The target is tRNA (guanine-N(7)-)-methyltransferase from Myxococcus xanthus.

Target sequence: MSRPRLLPEPVGLKFVTQETPPDWDAEFGFSGPLELEIGSGAGGHALEYCRRHPEVRFVAFEWRKKYARDTQDRADKAGLRNLRVIESDARFIVPRIFAPDSLAAIHLQFPDPWWKRSHAKRAVIQPAFAELLYGKLAPGGLFDMRTDVQDRGVTMLAILESVGFKNPLGSGVFHPYDPEEVPSTRERRYLASGEPVYRARLLKPA

Starting minibinder sequence: SIPREIKKILVPLQEIFLDMFNIVEDAKDDSDDNKKLYEMLQEIFEGIYELYSEAYKIEKRIEEQ

Structure prediction before any mutation:
């Protein structure tokens, strides 16, 4: 009966009460770069990124349980060993489950665009959380962001740069489309339609 | 410390609110009452995060002493 195996205990539940970082080598069964995605949505980016980069240990957050569970189920069916989807809000869990300087990259793809236009205080990137994320990235680590809302992109860049991230293209500059990037489902739609996507790849200094 | 204890309580509290979000998410547009519940939950949830963020800042400042 394949259905019972498609409804395992949610990965996120075991992390909710943890006070210290788990043994990520034991969790994944192998070692390699540890990367974080905040808001995996329908899972398009997380699944394809993990397929292209099997050496990466990828921890994604999505608070909508049905999306998080669907993404993990699809990863399991595809035989991907390197993806863990946590059904919780990253802002409350990330502080406790990652050691300082432990993440090789952080991915933020199209955060909650519908209500962020009318409620700026609900933006996921605020100074305190940006500073926390900076501390979790290893020296030389990457913060990769994409948004379809220009004002949100401008604000996120300013906040991220203010806590120490460096923009290799210059302060406040969005980078052009890079065909080597893994697109999300939403980004594929925007690329097809020609609608703008605001992109930045920021670095924590070495 | 007080900020650490507050943060420890706020984590399971926000999980309870996420459970309520998940209940209402699929039905929020079915009625004005459901939409209002969803919006009230959003306001409360952001307040929980604001408190968490303040506790984090206070704890960091104490550690720097």
């Amino acid at each position: 009966m394949s259905r019972p195996r498609l409804l395992p205990e949610p990965v996120g539940l075991k992390f909710v009460t943890q006070e210290t970082p788990p043994d990520w080598d034991a969790e994944f069964g192998f070692s390699g770069p540890l990367e974080l995605e905040i808001g995996s949505g329908a899972g398009g980016h997380a699944l394809e990124y993990c397929r292209r980069h099997p050496e990466v240990r990828f921890v994604a957050f999505e608070w909508r349980k049905k999306y998080a569970r669907d993404t993990q189920d699809r990863a399991d069916k595809a035989g991907l060993r390197n993806l863990r989807v946590i059904e919780s809000d990253a802002r409350f869990i990330v502080p406790r489950i990652f050691a300082p300087d432990s993440l090789a990259a952080i991915h933020l793809q199209f955060p909650d665009p519908w209500w962020k236009r009318s409620h700026a205080k609900r933006a996921v990137i605020q100074p305190a959380f940006a500073e926390l994320l900076y501390g979790k990235l290893a020296p030389g680590g990457l913060f990769d962001m994409r948004t379809d809302v220009q004002d949100r992109g401008v604000t996120m860049l300013a906040i991220l740069e203010s806590v120490g991230f460096k923009n290799p293209l210059g302060s406040g500059v969005f980078h052009p489309y890079d065909p080597e990037e893994v697109p999300s489902t939403r980004e594929r739609r925007y690329l097809a339609s020609g609608e703008p996507v605001y992109r930045a790849r920021l670095l924590k200094p070495a | 410390s007080i900020p650490r204890e507050i943060k420890k309580i706020l984590v399971p509290l926000q999980e309870i609110f996420l459970d309520m979000f998940n209940i209402v998410e699929d039905a929020k547009d079915d009625s004005d009452d459901n939409k209002k519940l969803y919006e009230m939950l959003q306001e409360i949830f952001e307040g929980i995060y604001e408190l968490y963020s303040e506790a984090y800042k206070i704890e960091k400042r104490i550690e720097e002493q």

Every structure and binding outcome here is a prediction drawn from a modelled interface, not a measurement.

## Variant 1

Binder Gln14 hydrogen-bonds to target Ser88, Leu18 rests against target Trp63 and Ser88, and both Gln14 and Tyr52 touch target Phe92. What follows from Gln14→His, Leu18→His and Tyr52→Phe?

Prediction: The modelled interaction gets much weaker, and the starting design remains the current lead. The binder cannot be placed reliably on the target, so no contacts are available to explain the loss.

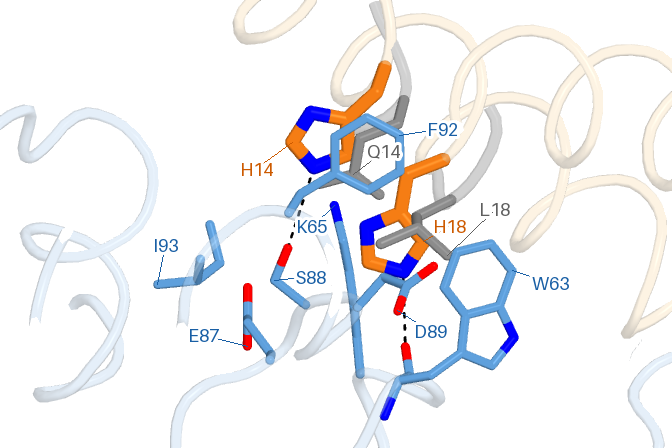
Leu18→His and Gln14→His near target Trp63, Ser88 and Phe92, with old side chains gray, new ones orange and target residues blue. Throughout, dashed lines are the polar contacts of just the one model drawn; only those that persist from model to model count as bonds in the text.

## Variant 2

Binder Phe45, on the second helix, lies against target Asp89 and Phe92. How does Phe45→His fare?

Prediction: This substitution is computed to be highly favorable, and the variant becomes the current lead. His45 keeps only the contact with target Asp89. Elsewhere, binder Val11 reaches target Phe92, and binder Gln14 loses its hydrogen bond. A polar imidazole probably suits the charged aspartate better than a nonpolar phenyl ring does.

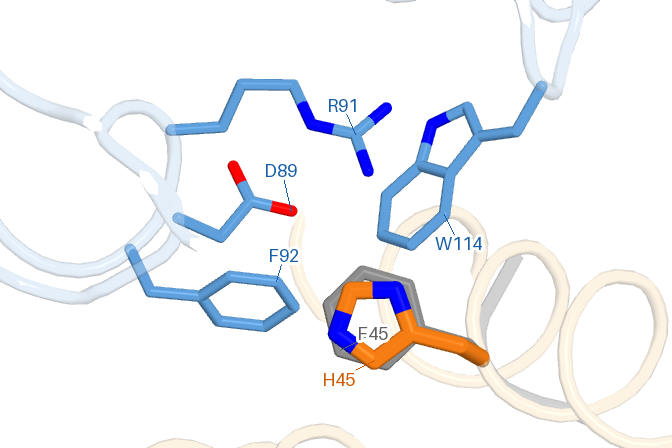
Phe45→His beside target Asp89, Arg91 and Phe92.

## Variant 3

Binder Glu43 forms a salt bridge with target Arg122, and Tyr56 touches target Leu132. What do Glu43→Asp and Tyr56→Leu do?

Prediction: The modelled interaction is about as strong as before, so the current lead stays. Asp43 keeps the salt bridge, while Leu56 meets target Pro95. Preserving the charge and trading one nonpolar contact for another may leave the balance intact.

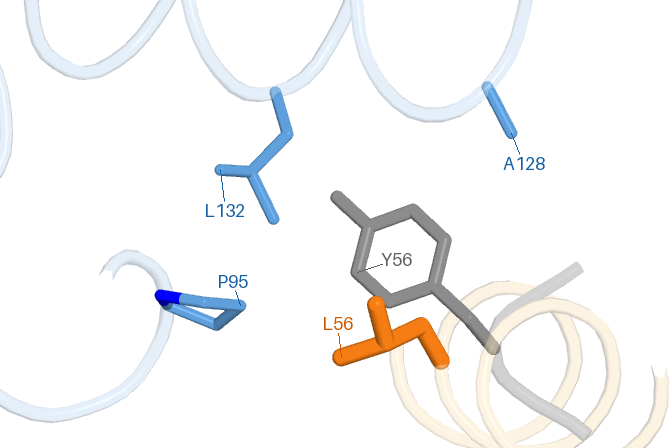
Tyr56→Leu near target Pro95, Ala128 and Leu132.

## Variant 4

Binder Gln14, Phe21 and Tyr56 contact target Phe92, Trp63 and Leu132, respectively. What happens with Gln14→Ser, Phe21→Met and Tyr56→Leu?

Prediction: The trio is computed to be slightly favorable and is carried into the current lead. Ser14 and Met21 keep the same partners, while Leu56 only grazes target Leu132. Binder Lys8 gains contact with target Glu19, and binder Tyr38 with target Trp63. Smaller or more flexible side chains may help the helices settle, though no single substitution can take the credit.

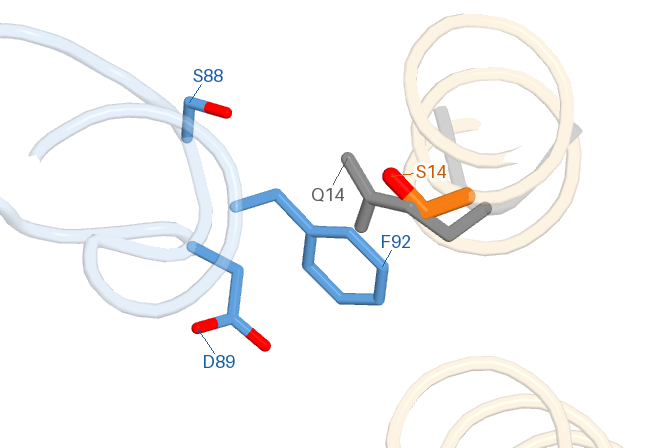
Gln14→Ser alongside target Ser88, Asp89 and Phe92.

## Variant 5

Target Phe92 is touched by binder Tyr52 and, faintly, Leu10, while binder Lys60 pairs with target Glu131. What is the effect of Leu10→Tyr, Tyr52→Val and Lys60→Val?

Prediction: The combination is computed to be strongly unfavorable and is dropped. Tyr10 and Val52 both contact target Phe92, but Val60 has no lasting partner. Losing the salt bridge, shrinking residue 52 or adding bulk at position 10 could each contribute.

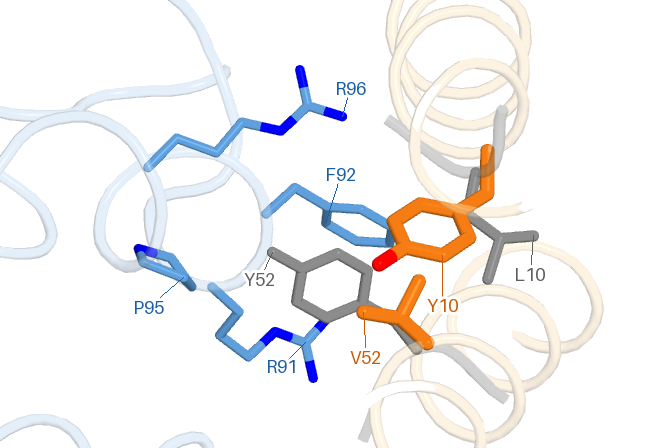
Tyr52→Val and Leu10→Tyr around target Phe92, Pro95 and Arg96.

## Variant 6

Target Glu19 forms a salt bridge with binder Arg4 and touches binder Lys8, while Ser14 sits against target Phe92. How do Arg4→Lys, Lys8→Glu and Ser14→Ala compare?

Prediction: Computed binding hardly moves, and the current lead is retained. Lys4 makes no stable contact, Glu8 lies near the like charge of target Glu19, and Ala14 still meets target Phe92. A new salt bridge from binder Glu15 to target Lys65 may compensate, or the charges at this end may matter little.

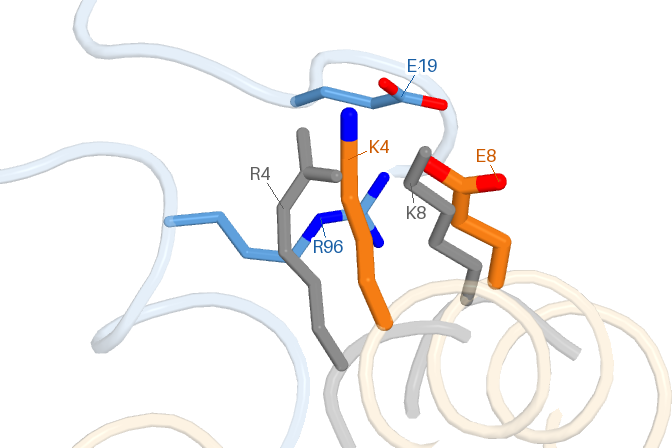
Lys8→Glu and Arg4→Lys with target Glu19 and Arg96.

## Variant 7

Binder Glu43 pairs with target Arg122, and Ser53 just brushes target Ala128. What comes of Glu43→Asp with Ser53→Met?

Prediction: The pair is computed to be neutral and is not kept. Asp43 holds the salt bridge and Met53 rests more fully on target Ala128. Any benefit may be offset as binder Asp26 and Lys60 lose their bridges to target Lys66 and Glu131.

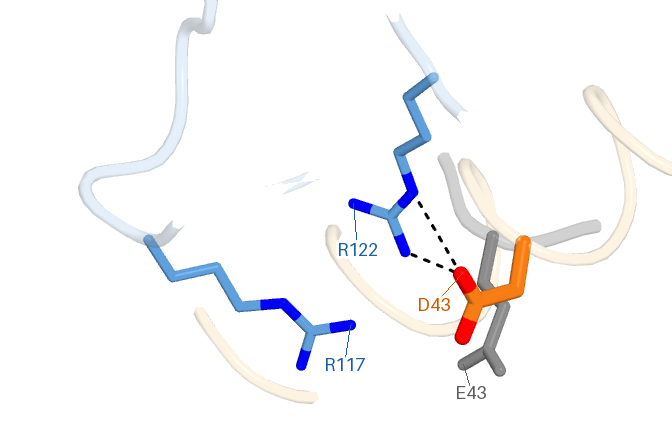
Glu43→Asp near target Arg117 and Arg122.

## Variant 8

Binder Glu25, late in the first helix, lies against target Trp63 and Arg64. What does Glu25→Ala do alone?

Prediction: The modelled interaction holds steady, leaving the current lead in place. Ala25 touches only target Arg64, and binder Asp26 switches its salt bridge from target Lys66 to Arg64. The long acidic side chain at position 25 appears dispensable.

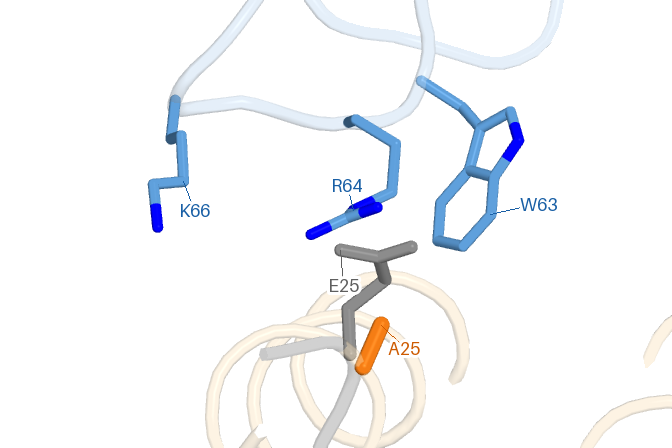
Glu25→Ala beside target Trp63, Arg64 and Lys66.

## Variant 9

Binder Arg4 bridges to target Glu19, and Tyr38 leans on target Trp63. What results from Arg4→Lys and Tyr38→Met?

Prediction: There is no clear change in computed binding, and the current lead stands. Lys4 has no persistent partner and Met38 scarcely reaches target Trp63, while binder Gln42 gains a hydrogen bond to target Arg122. Neither original contact seems essential.

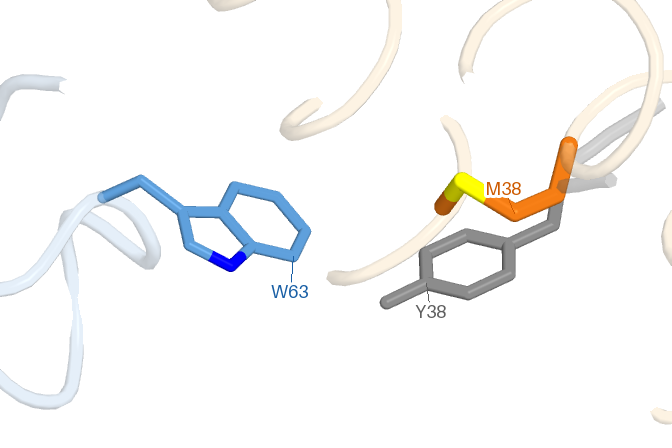
Tyr38→Met with target Trp63.

## Variant 10

Binder Glu46 forms a salt bridge with target Arg91 and touches target Arg122. Binder Ile48 contacts target Phe92, and Lys60 pairs with target Glu131. How do Glu46→Asp, Ile48→Leu and Lys60→Tyr fare?

Prediction: The modelled interaction gets weaker, so the variant is set aside. Asp46 and Leu48 keep their partners, but Tyr60 finds none. The bridge from Lys60 also disappears in neutral variants, which hints that a shorter acid or a differently branched side chain fits less well. The three effects cannot be separated.

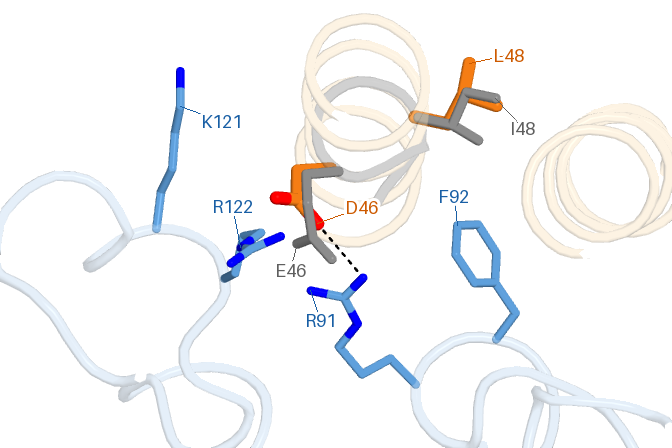
Glu46→Asp and Ile48→Leu near target Arg91, Phe92 and Arg122.

## Variant 11

Binder Lys8 touches target Glu19, while Asn22 nestles against target Trp63 and Lys65 and hydrogen-bonds to their backbone. What happens with Lys8→Asn and Asn22→Ser?

Prediction: Modelled strength stays about level, and neither substitution is adopted. Ser22 touches target Lys65 without the backbone bonds, while Asn8 hydrogen-bonds to target Glu19 and Arg96. Polar contacts gained at one end of the helix may balance those lost at the other.

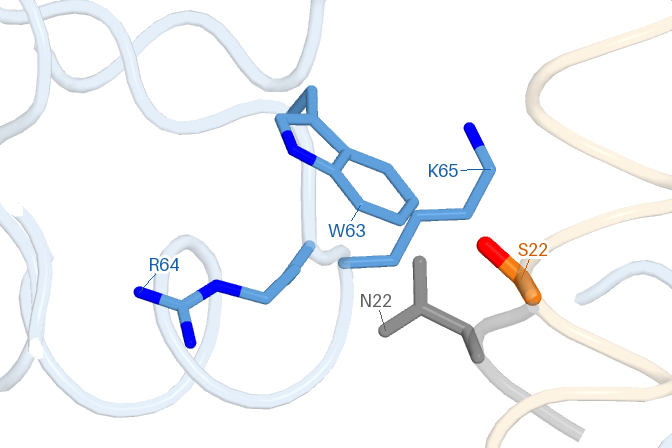
Asn22→Ser next to target Trp63, Arg64 and Lys65.

## Variant 12

Binder Val11 meets target Phe92 and Arg96, and Ser53 grazes target Ala128. What is the effect of Val11→Ile with Ser53→Met?

Prediction: These larger side chains are computed to make little difference, so the current lead continues. Ile11 contacts target Val16 and Arg96, and Met53 settles on target Ala128. Salt bridges are both lost and gained elsewhere, suggesting a rearrangement without net benefit.

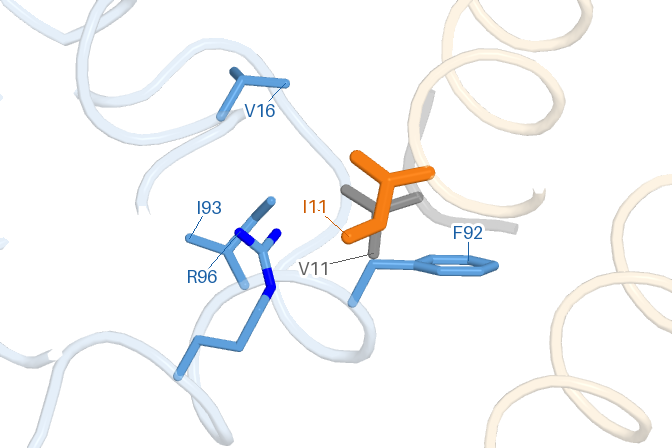
Val11→Ile among target Val16, Phe92, Ile93 and Arg96.

## Variant 13

Binder Glu25 touches target Trp63 and Arg64, Gln42 has no regular partner, and Tyr52 lies on target Phe92. What do Glu25→Ala, Gln42→Glu and Tyr52→Leu bring?

Prediction: The set is computed to be unfavorable and goes no further. Glu42 makes salt bridges with target Lys116 and Arg122, Ala25 retains target Arg64, and Leu52 still touches target Phe92. Since Glu25→Ala is neutral alone, suspicion falls on the other two substitutions. Extra salt bridges do not guarantee stronger predicted binding.

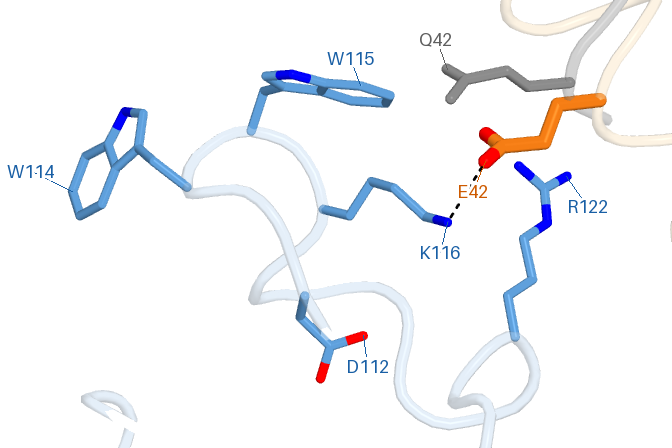
Gln42→Glu near target Trp115, Lys116 and Arg122.

## Variant 14

Again, binder Glu25 starts against target Trp63 and Arg64, and Tyr52 against target Phe92. What if only Glu25→Ala and Tyr52→Leu are made?

Prediction: Here too the modelled interaction gets weaker, and the current lead is unchanged. Ala25 only skims target Arg64, and Leu52 stays on target Phe92. Comparison with variant 8 points to Tyr52→Leu as the cost, probably because leucine offers neither tyrosine's broad ring nor its hydroxyl.

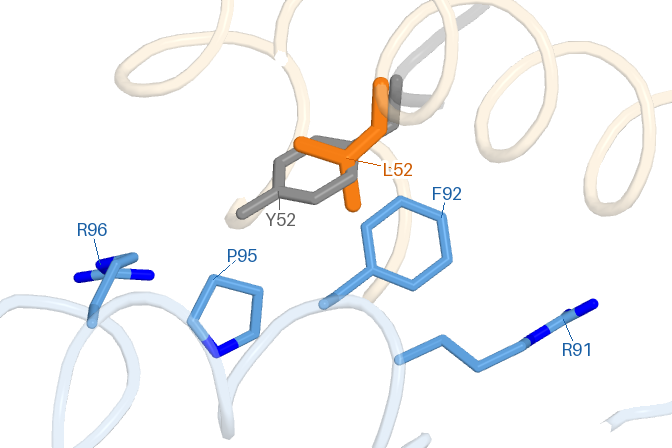
Tyr52→Leu beside target Phe92, Pro95 and Arg96.

## Variant 15

Binder Val11 sits against target Phe92 and Arg96. How does Val11→Phe compare?

Prediction: Computed binding is much the same, and valine stays in the current lead. Phe11 reaches target Val16, Phe92 and Ile93, while binder Asp26 and Lys60 lose salt bridges and binder Glu39 gains one. This nonpolar patch seems to accommodate a ring without rewarding it.

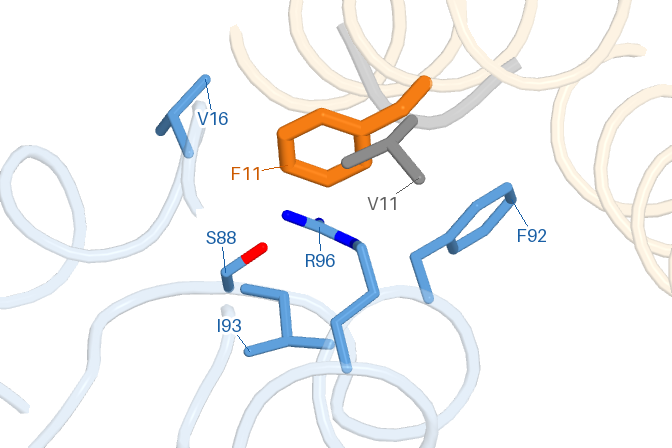
Val11→Phe with target Val16, Phe92 and Ile93.

## Variant 16

Binder Glu15 touches target Val16 and hydrogen-bonds to target Ser88, while binder Met21 and Tyr38 contact target Trp63. What follows from Glu15→Ile, Met21→Trp and Tyr38→Met?

Prediction: Together they weaken the modelled interaction, and the variant is discarded. Ile15 touches target Arg3 and Val16, Trp21 spans target Trp63 and Arg64, and Met38 loses steady contact. The hydrogen bond to target Ser88 is gone, as is the bridge from binder Asp19 to target Lys65. Those polar losses or tryptophan's bulk may be responsible.

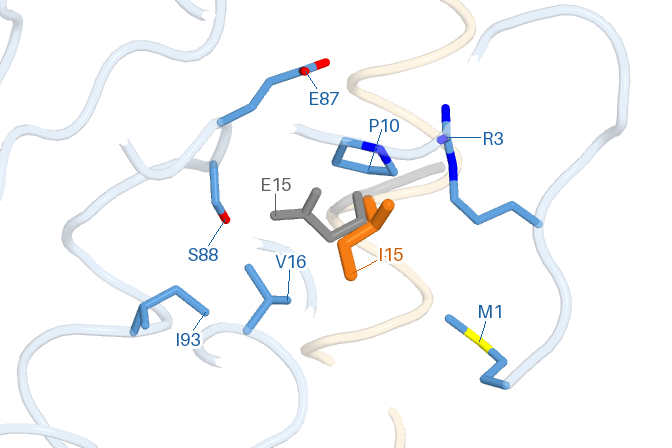
Glu15→Ile near target Arg3, Val16 and Ser88.

## Variant 17

Binder Val11 contacts target Phe92 and Arg96, and Tyr38 contacts target Trp63. What comes of Val11→Thr with Tyr38→Met?

Prediction: The modelled interaction gets slightly stronger, and both substitutions enter the current lead. Thr11 shifts to target Val16, Met38 brushes target Trp63, and binder Asp26 loses its bridge to target Lys66. Tyr38→Met also appears in neutral and unfavorable variants, so threonine may be the helpful part, but it is not tested alone and the contacts do not explain the gain.

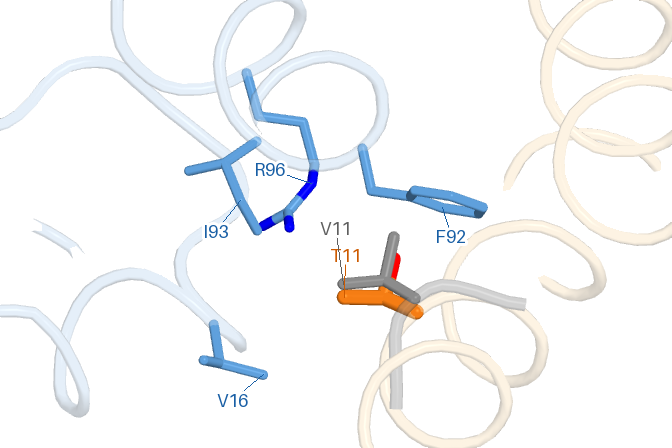
Val11→Thr alongside target Val16, Phe92 and Arg96.

## Variant 18

Binder Met38 makes only glancing contact with target Trp63. What does Met38→Ile do?

Prediction: The substitution is computed to be neutral and is not carried forward. Ile38 has no consistent contact with the target, which suggests that this position contributes little directly.

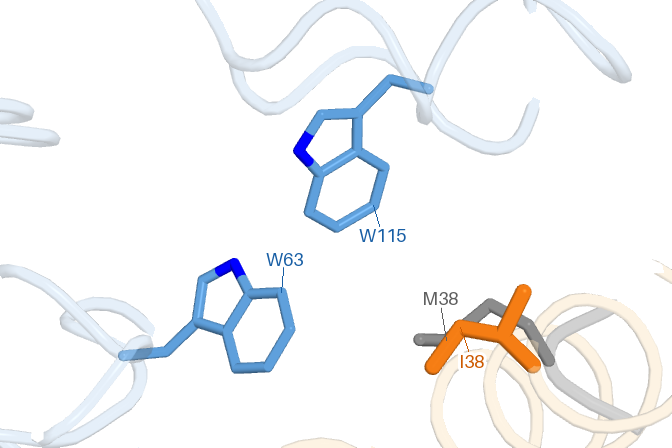
Met38→Ile with target Trp63 and Trp115.

## What this target wants

Variant 17 is the best design overall, with a modelled interaction far stronger than the start's and a confidently predicted interface. It carries Val11→Thr, Gln14→Ser, Phe21→Met, Tyr38→Met, Phe45→His and Tyr56→Leu.

Final sequence: SIPREIKKILTPLSEIFLDMMNIVEDAKDDSDDNKKLMEMLQEIHEGIYELYSEALKIEKRIEEQ

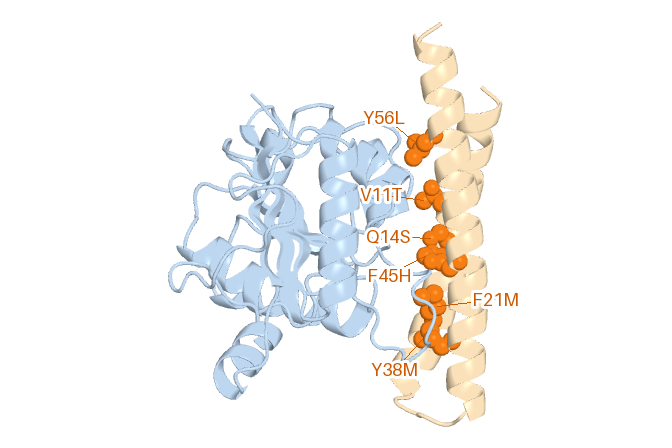
The final complex, with the target pale blue, the binder pale orange and side chains that differ from the start as orange spheres.

On the binder's second helix, the predictions most clearly favor histidine over phenylalanine at position 45, facing target Asp89. They also favor keeping Tyr52, which joins binder Ile48 and Tyr49 around target Phe92. In the final model, Tyr52 hydrogen-bonds to target Arg96 and the backbone of target Phe92, and every variant that replaces it is computed to be unfavorable. Binder Glu46 supplies the acid opposite target Arg91.

On the first helix, the favored design sets nonpolar Leu18 and Met21 against target Trp63, with acidic Glu15 and Asp19 reaching target Ser88 and Lys65. Small side chains suit position 14, and extra bulk at 11 brings no predicted gain. Binder positions 4, 8, 22, 25, 38, 43 and 53 appear tolerant of change.

The predictions argue against a smaller aliphatic residue at binder position 52. Less certainly, because these substitutions come in groups, they discourage histidines at 14 and 18, Asp46 with Leu48, and Ile15 with Trp21.